# Reading a minibinder interface on an IS200/IS605 family transposase

The binder covers a patch of strands and neighbouring loops, rich in tyrosines and positively charged side chains, on an IS200/IS605 family transposase from a Candidatus Woesearchaeota archaeon.

Target: MRTKRTRHSVYNINYHMVWCPKYRKKILIGTVKDLVENTIKEICDARGWELISLSVQPDHIHTFLSVSPIFSPMFVVKVLKGATAVRAVKEHRFAKRFWSPSYYVGTAGTVTEKTIQKYIQEQEITR

Starting 91-residue minibinder: MSELEKLNEMDLSSKEGQEEVIKKLIKIVKKEIKKGKKSQGPKEWLDMVAAIDRLGEAMGLDDEVDKKMKDNQLKNMLKVLEFALKKLKEQ

In silico complex, binder last:
């Protein structure tokens, strides 16, 4: 009987997420831009999300993240939008509607469901 | 200039302008729903969201827009636009 013990790297999922201020206002400038950027960087570092790139434009934001597949795009967006909105309202007296409620998400370089299932199966074998 | 970009430049100070934007945007969203996928890129998505936000501001419907638009589903865009059209016709 041949026994094989293997470990596979946990594959991350890449999310390209884009959202904008309410009414697509050009408010992401100066110290507001810095606050949004720094808050996103802090959150990604604290949660172990790899921030591949971040681009804050005056009227929208692009994020490109690599995260564990246990984190849905909705969860990631909710965390990032929530944290930045709370700080923006507190520090810059913005109205309660800082962000528009929706977001765009696309995936690039996505680890397939098949690859994830293979990883799980291999863990069961090596037990 | 794309159809969505033109919609975002339309004057919403009048009922007629609001109605035209609502009707055209409903048509666009229904077409996207028939495709059965989120095939549009980020620019098109944000242009649709911006148009809906502008309508909400112009018509005093921001609470309903925020409530219905929490996720990224096209059917909820359609629901808020149909609500807006109904409200406009009741005025």

All structures and binding outcomes here come from computation, and none is measured.

The binder's third helix runs from target Tyr104 and Val18 toward Arg24, Lys22 and Tyr23. Its fourth helix faces target Arg97, and the following loop meets Ser102 and Tyr103. Each variant is built on the incumbent, the best design so far, and compared with it.

## D66E and N72E

Problem: Do D66E in helix four and N72E in the following loop improve predicted binding?

Solution: No, it is on a par. Glu66 keeps aspartate's salt bridge to target Arg97, while binder Asp62 takes over the one to Lys22. Glu72 adds a hydrogen bond to target Tyr103 and packing on Val105, but binder Trp45 loses its bond to Ser102. Gains and losses may cancel.

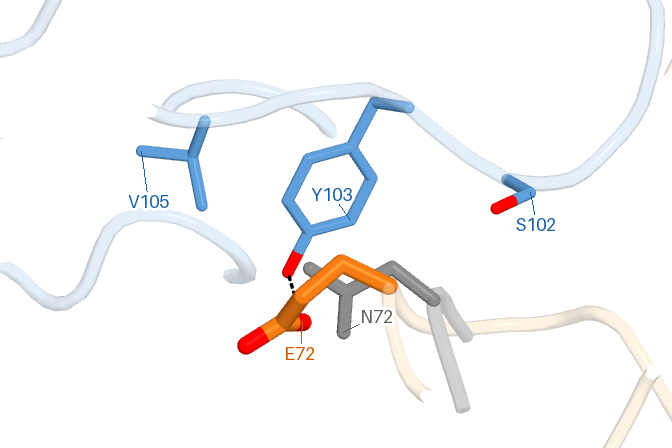
N72E near target Ser102, Tyr103 and Val105, with the old side chain gray, the new orange and target residues blue. Dashes in these pictures mark polar contacts in a single prediction; the text counts only contacts that most of the models share.

## K34A

Problem: Is the K34A variant, altered in helix two, predicted to bind more strongly?

Solution: No, it appears comparable. Neither lysine nor alanine makes lasting contact with the target.

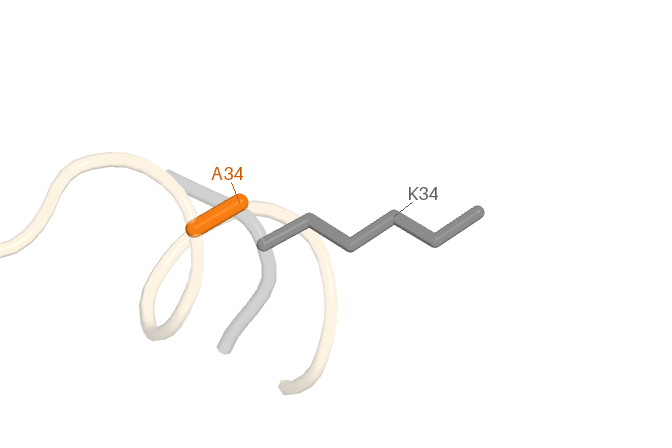
K34A, with no target residue close enough to draw.

## Q40G and E57D

Problem: With Q40G in the loop before helix three and E57D within that helix, do we expect a stronger binder or a weaker one?

Solution: Neither; predicted binding is equivalent. Glycine, like glutamine, only grazes target Tyr104, and the shorter acid at 57 still rests against Tyr23.

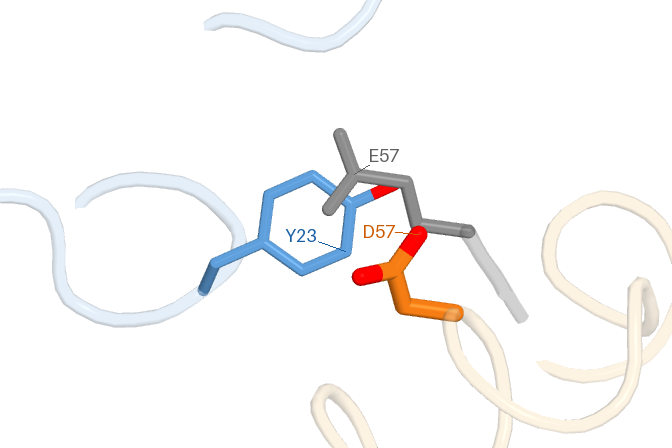
E57D beside target Tyr23.

## Q40L

Problem: Would the Q40L variant be expected to lose grip?

Solution: No, its modelled grip stays the same. Leucine hardly reaches target Tyr104 either. Binder Trp45 trades hydrogen bonds to target Ser102 and Tyr103 for packing against Val18 and Trp19, which may compensate.

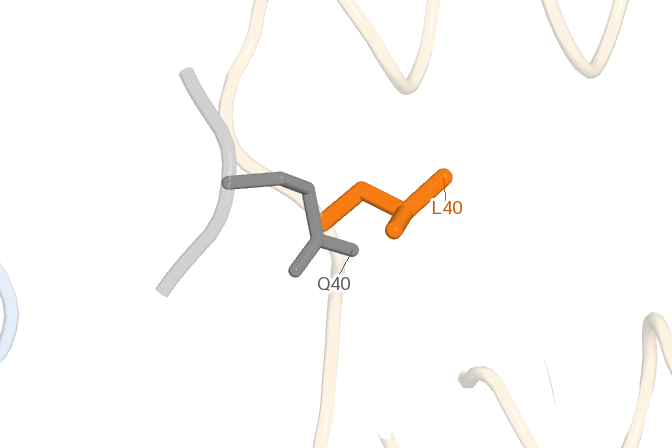
Q40L, with the old binder laid onto the new pose and no target residue within drawing range.

## W45Y and D53L

Problem: Do W45Y and D53L, both in helix three, improve predicted binding?

Solution: No, it declines sharply, and no reliable pose emerges. In the incumbent, Trp45 packs against target Tyr103 and Tyr104 and hydrogen-bonds to Ser102 and the Tyr103 backbone. Binder Asp53 pairs with target Lys22 and bonds to Ser100 and the Tyr23 backbone. Leucine cannot supply those polar interactions, and tyrosine reshapes the ring, so either substitution could be responsible.

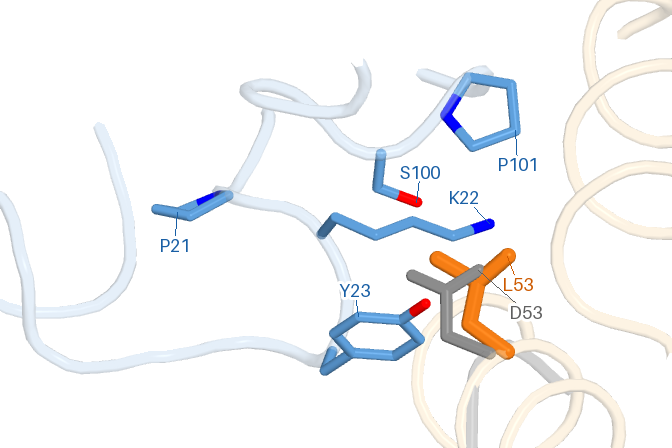
D53L laid onto the earlier design's pose, near target Lys22, Tyr23 and Ser100.

## D62I

Problem: Is the D62I variant, altered in helix four, predicted to bind more strongly?

Solution: No, it appears to bind more weakly. Asp62 hydrogen-bonds to target Tyr23 and packs against both it and Arg97; isoleucine keeps only the Arg97 contact. A hydrocarbon side chain cannot accept a hydrogen bond, which plausibly explains the decline.

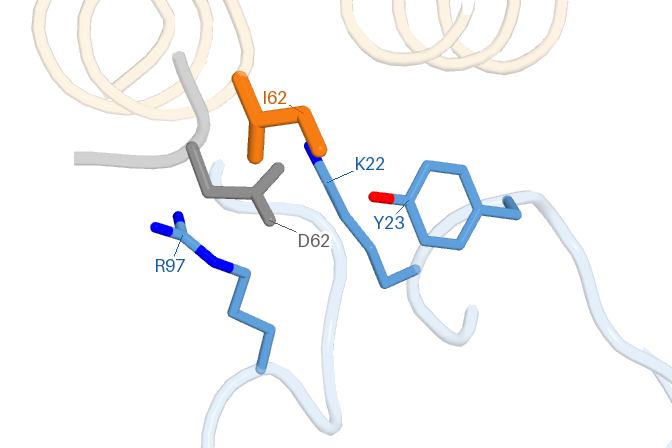
D62I among target Lys22, Tyr23 and Arg97.

## Q40F

Problem: Which better describes the Q40F prediction, a stronger binder or a weaker one?

Solution: Neither; it is equivalent. Even an aromatic ring only brushes target Tyr104, and binder Trp45 again exchanges hydrogen bonds for packing. This loop position seems too peripheral to exploit a greasy side chain.

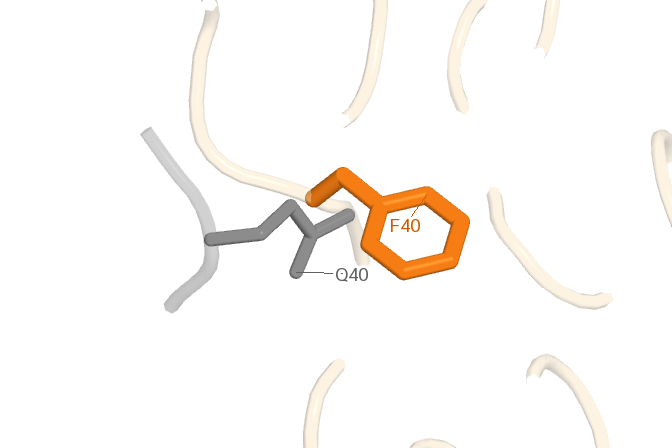
Q40F, with the old binder laid onto the new pose and no target residue near enough to show.

## E57I and D71S

Problem: Would E57I in helix three, with D71S in the loop after helix four, loosen the modelled grip?

Solution: Yes, greatly. Isoleucine still packs against target Tyr23, but Ser71 loses the backbone hydrogen bond that Asp71 makes to Ser102. Binder Trp45 and Val49 also lose interactions with that serine. Loop displacement or the lost charges may matter, but we cannot separate the substitutions.

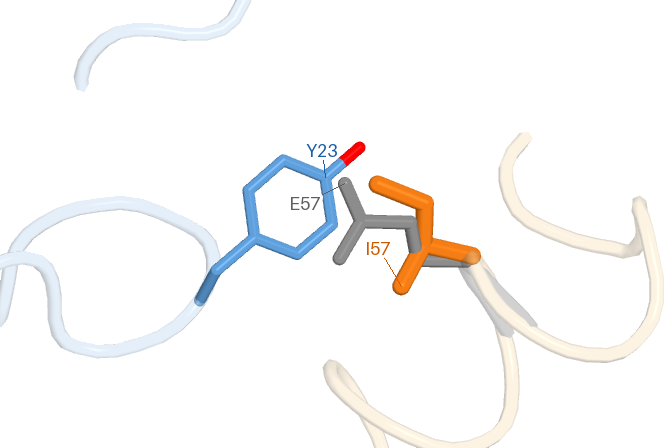
E57I beside target Tyr23, with the old binder laid onto the new pose.

## Q40E and D62F

Problem: Does combining Q40E with D62F improve predicted binding?

Solution: No, it falls steeply, leaving no trustworthy pose. Phenylalanine cannot reproduce Asp62's hydrogen bond to target Tyr23. Position 40 has been tolerant, so suspicion falls on 62, although this pair alone cannot settle it.

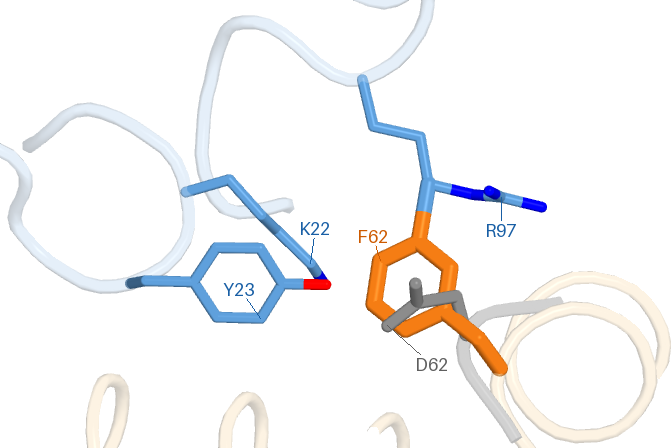
D62F near target Lys22, Tyr23 and Arg97.

## Q40R and D47N

Problem: Is the variant with Q40R and, in helix three, D47N predicted to bind more strongly?

Solution: No, it appears comparable. Arg40 stays marginal to target Tyr104. Asn47 replaces aspartate's salt bridge to target Arg24 with a hydrogen bond, suggesting that a neutral polar partner suffices.

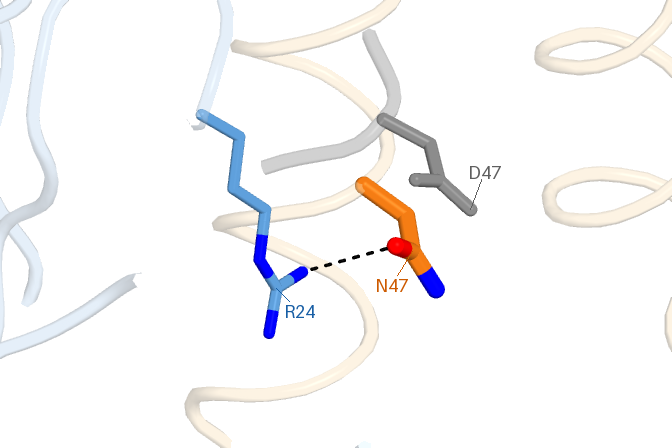
D47N beside target Arg24.

## K70R and D71G

Problem: With K70R and D71G in the loop after helix four, do we expect a stronger binder or a weaker one?

Solution: A stronger one in the prediction, and it becomes the incumbent. Arg70, like lysine, scarcely touches the target. Gly71 keeps the backbone hydrogen bond to target Ser102 and adds one between its backbone and that of Tyr103. Glycine's conformational freedom may let the loop fit more closely, though neither substitution is tested alone.

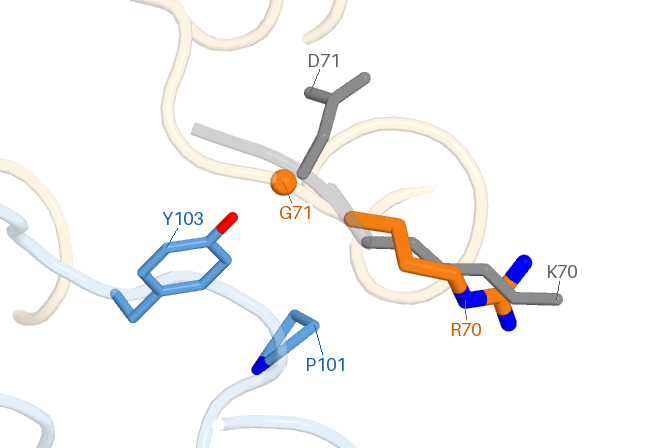
D71G and K70R near target Pro101 and Tyr103.

## D62E

Problem: Would adding D62E to this incumbent loosen its predicted grip?

Solution: Yes, it would. Glutamate preserves the charge but loses the hydrogen bond to target Tyr23, making only glancing contact there and at Arg97. Binder Trp45 and Asp53 also lose bonds to the Tyr103 backbone and Ser100, respectively. Apparently one extra methylene misplaces the carboxylate.

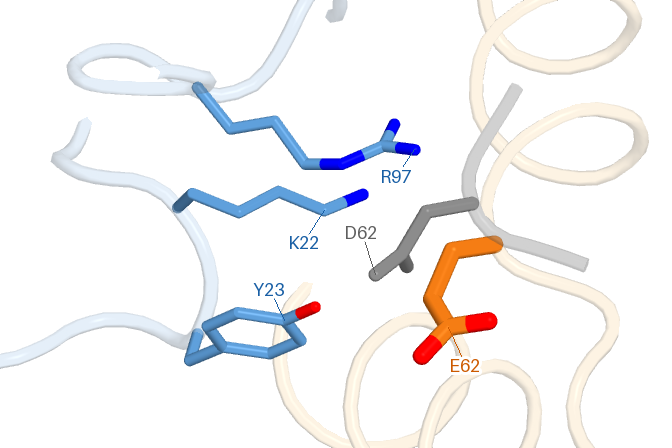
D62E among target Lys22, Tyr23 and Arg97.

## V49H and D63E

Problem: Do V49H in helix three and D63E in helix four improve predicted binding?

Solution: No, it declines severely. His49 packs against target Ser100 and Ser102 and bonds to Ser100, where valine makes little contact. However, Glu63 loses aspartate's salt bridge to target Arg97, and binder Gly71 loses its backbone bond to Tyr103. Crowding at 49, the lost ion pair, or both may outweigh the new contacts.

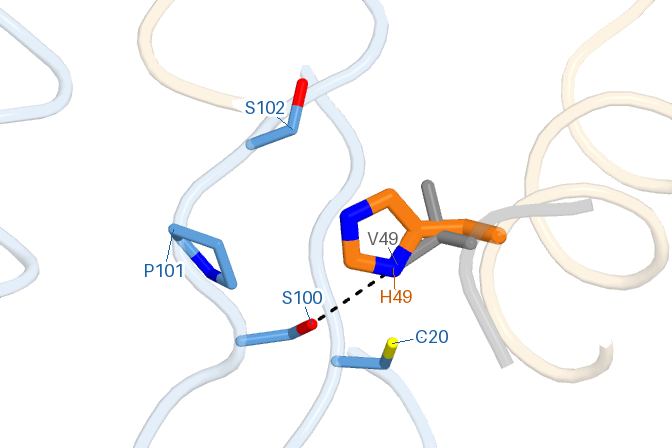
V49H near target Cys20, Ser100, Pro101 and Ser102.

## V49A and D62P

Problem: Is the variant with V49A and D62P predicted to bind more strongly?

Solution: No, it appears far weaker. Ala49, like valine, is barely engaged. Pro62 touches target Arg97 but cannot bond to Tyr23 as aspartate does, and may distort helix four. Binder Glu57 picks up a bond to Tyr23, yet Leu46 pulls away from target Cys20, Arg24 and His60, suggesting a wider shift.

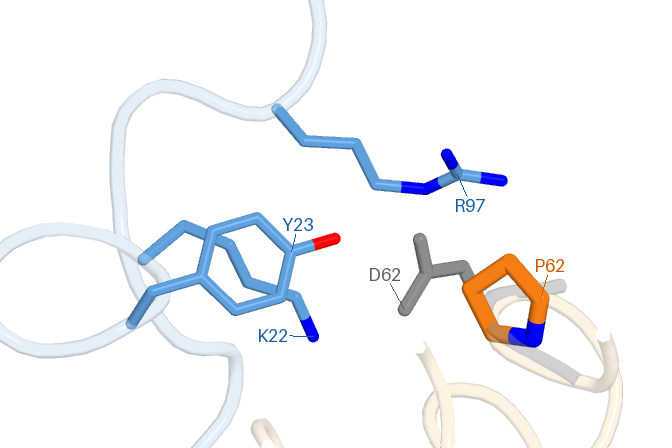
D62P near target Lys22, Tyr23 and Arg97.

## L46G and D66N

Problem: Do L46G in helix three and D66N in helix four give a stronger or a weaker predicted binder?

Solution: A much weaker one. Leu46 nestles among target Val18, Trp19, Cys20, Arg24 and His60, a space glycine leaves largely empty. Asn66 touches target Arg97 and Pro101 but gives up the salt bridges to Lys22 and Arg97. Binder Asp62 takes these over and loses its Tyr23 bond. Both substitutions could contribute.

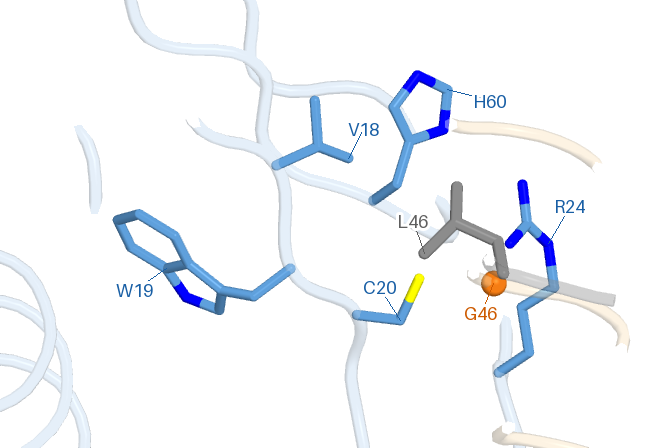
L46G among target Val18, Trp19, Cys20, Arg24 and His60.

## L46Q and E57P

Problem: Would L46Q and E57P, both in helix three, loosen the modelled grip?

Solution: Yes, drastically. Gln46 retains contact with target Val18, Cys20 and His60 but loses Trp19 and Arg24. Pro57 still meets target Tyr23, while binder Asp53 loses its bond to that residue's backbone. A polar amide in a largely nonpolar site and a proline in a helix are both plausible costs.

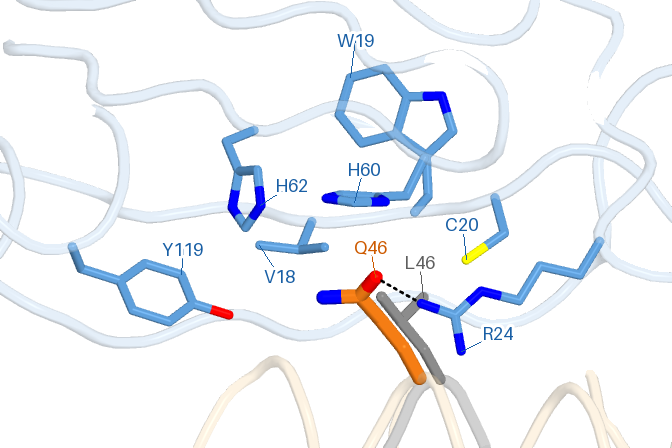
L46Q near target Val18, Trp19, Cys20, Arg24 and His60.

## P42A and W45M

Problem: Do P42A and W45M, early in helix three, improve predicted binding?

Solution: No, it declines. Pro42 packs against target Val18, His62, Tyr104 and Tyr119, whereas alanine keeps only Tyr104. Met45 still lies against target Tyr103 and Tyr104 but lacks tryptophan's hydrogen bonds. Binder Leu46 also loses packing, so the smaller side chains may together seat the helix less well.

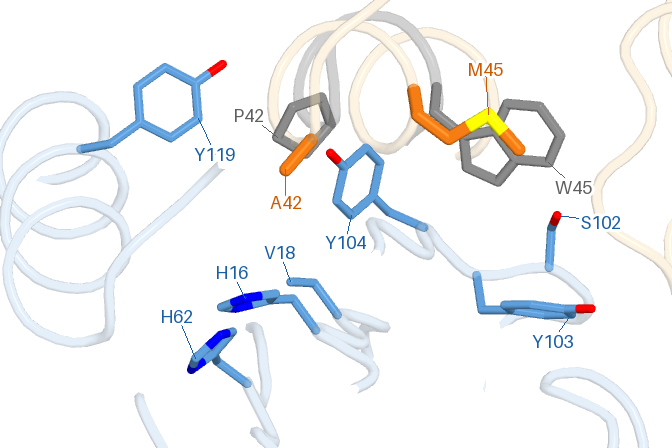
P42A and W45M near target Val18, His62, Ser102, Tyr103, Tyr104 and Tyr119.

## A50Q

Problem: Is the A50Q variant, altered in helix three, predicted to bind more strongly?

Solution: Yes, it appears to, and it becomes the incumbent. Both residues pack against target Arg24, but glutamine's longer, polar side chain may suit the arginine better. Binder Asp66 also gains contact with target Pro101, and Asn72 with Val105. These additions appear in weaker variants too, so the contacts do not fully explain the gain.

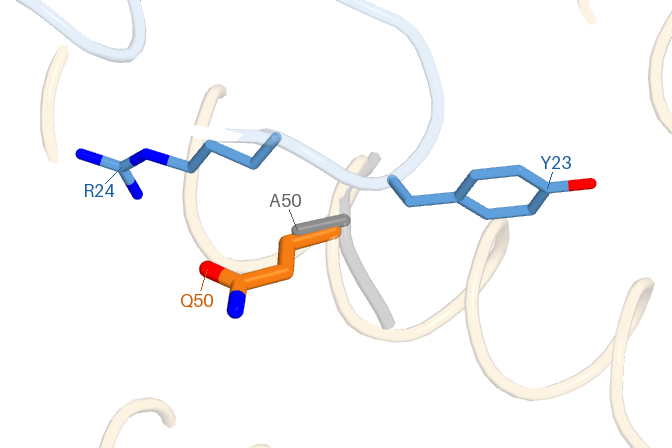
A50Q beside target Tyr23 and Arg24.

## D62F

Problem: Does D62F alone give a stronger or a weaker predicted binder than the incumbent?

Solution: A far weaker one. Phenylalanine lies against target Arg97 and gives up aspartate's hydrogen bond and packing with Tyr23. This substitution is therefore damaging by itself, consistent with a need for a short hydrogen-bond acceptor here.

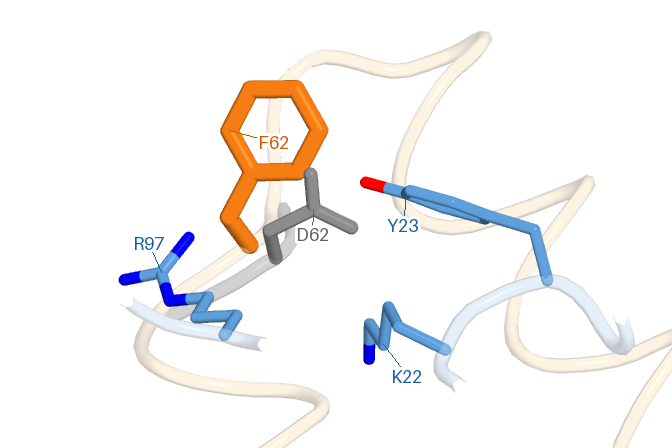
D62F among target Lys22, Tyr23 and Arg97.

## The resulting design

The best design carries forward K70R, D71G and A50Q. It has a confidently modelled interface and is predicted to bind more strongly than the starting design.

Final sequence: MSELEKLNEMDLSSKEGQEEVIKKLIKIVKKEIKKGKKSQGPKEWLDMVQAIDRLGEAMGLDDEVDKKMRGNQLKNMLKVLEFALKKLKEQ

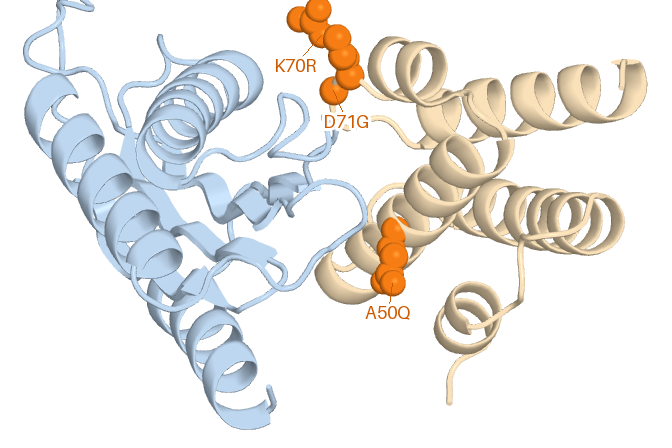
The whole final complex, with the target pale blue, the binder pale orange and side chains that differ from the start as orange spheres.

## What this target wants from a binder

The predictions favor nonpolar packing early in helix three: proline at binder position 42, tryptophan at 45 and leucine at 46, set against target Val18, Trp19, Tyr103 and Tyr104. They also favor aspartates at binder positions 53, 63 and 66, facing target Lys22 and Arg97, although Glu66 is tolerated. All this evidence comes from paired substitutions.

The clearest preference is for binder Asp62, hydrogen-bonded to target Tyr23; even glutamate falls short. Glutamine at binder position 50 is favored beside target Arg24, as is the Arg70 and Gly71 pair, with the glycine backbone bonded to target Ser102 and Tyr103.

Binder positions 34 and 40 appear forgiving, and 47 accepts asparagine. The predictions argue against replacing Asp62 and, less directly, against emptying the Leu46 site or making it polar, crowding position 49, or introducing proline at 57.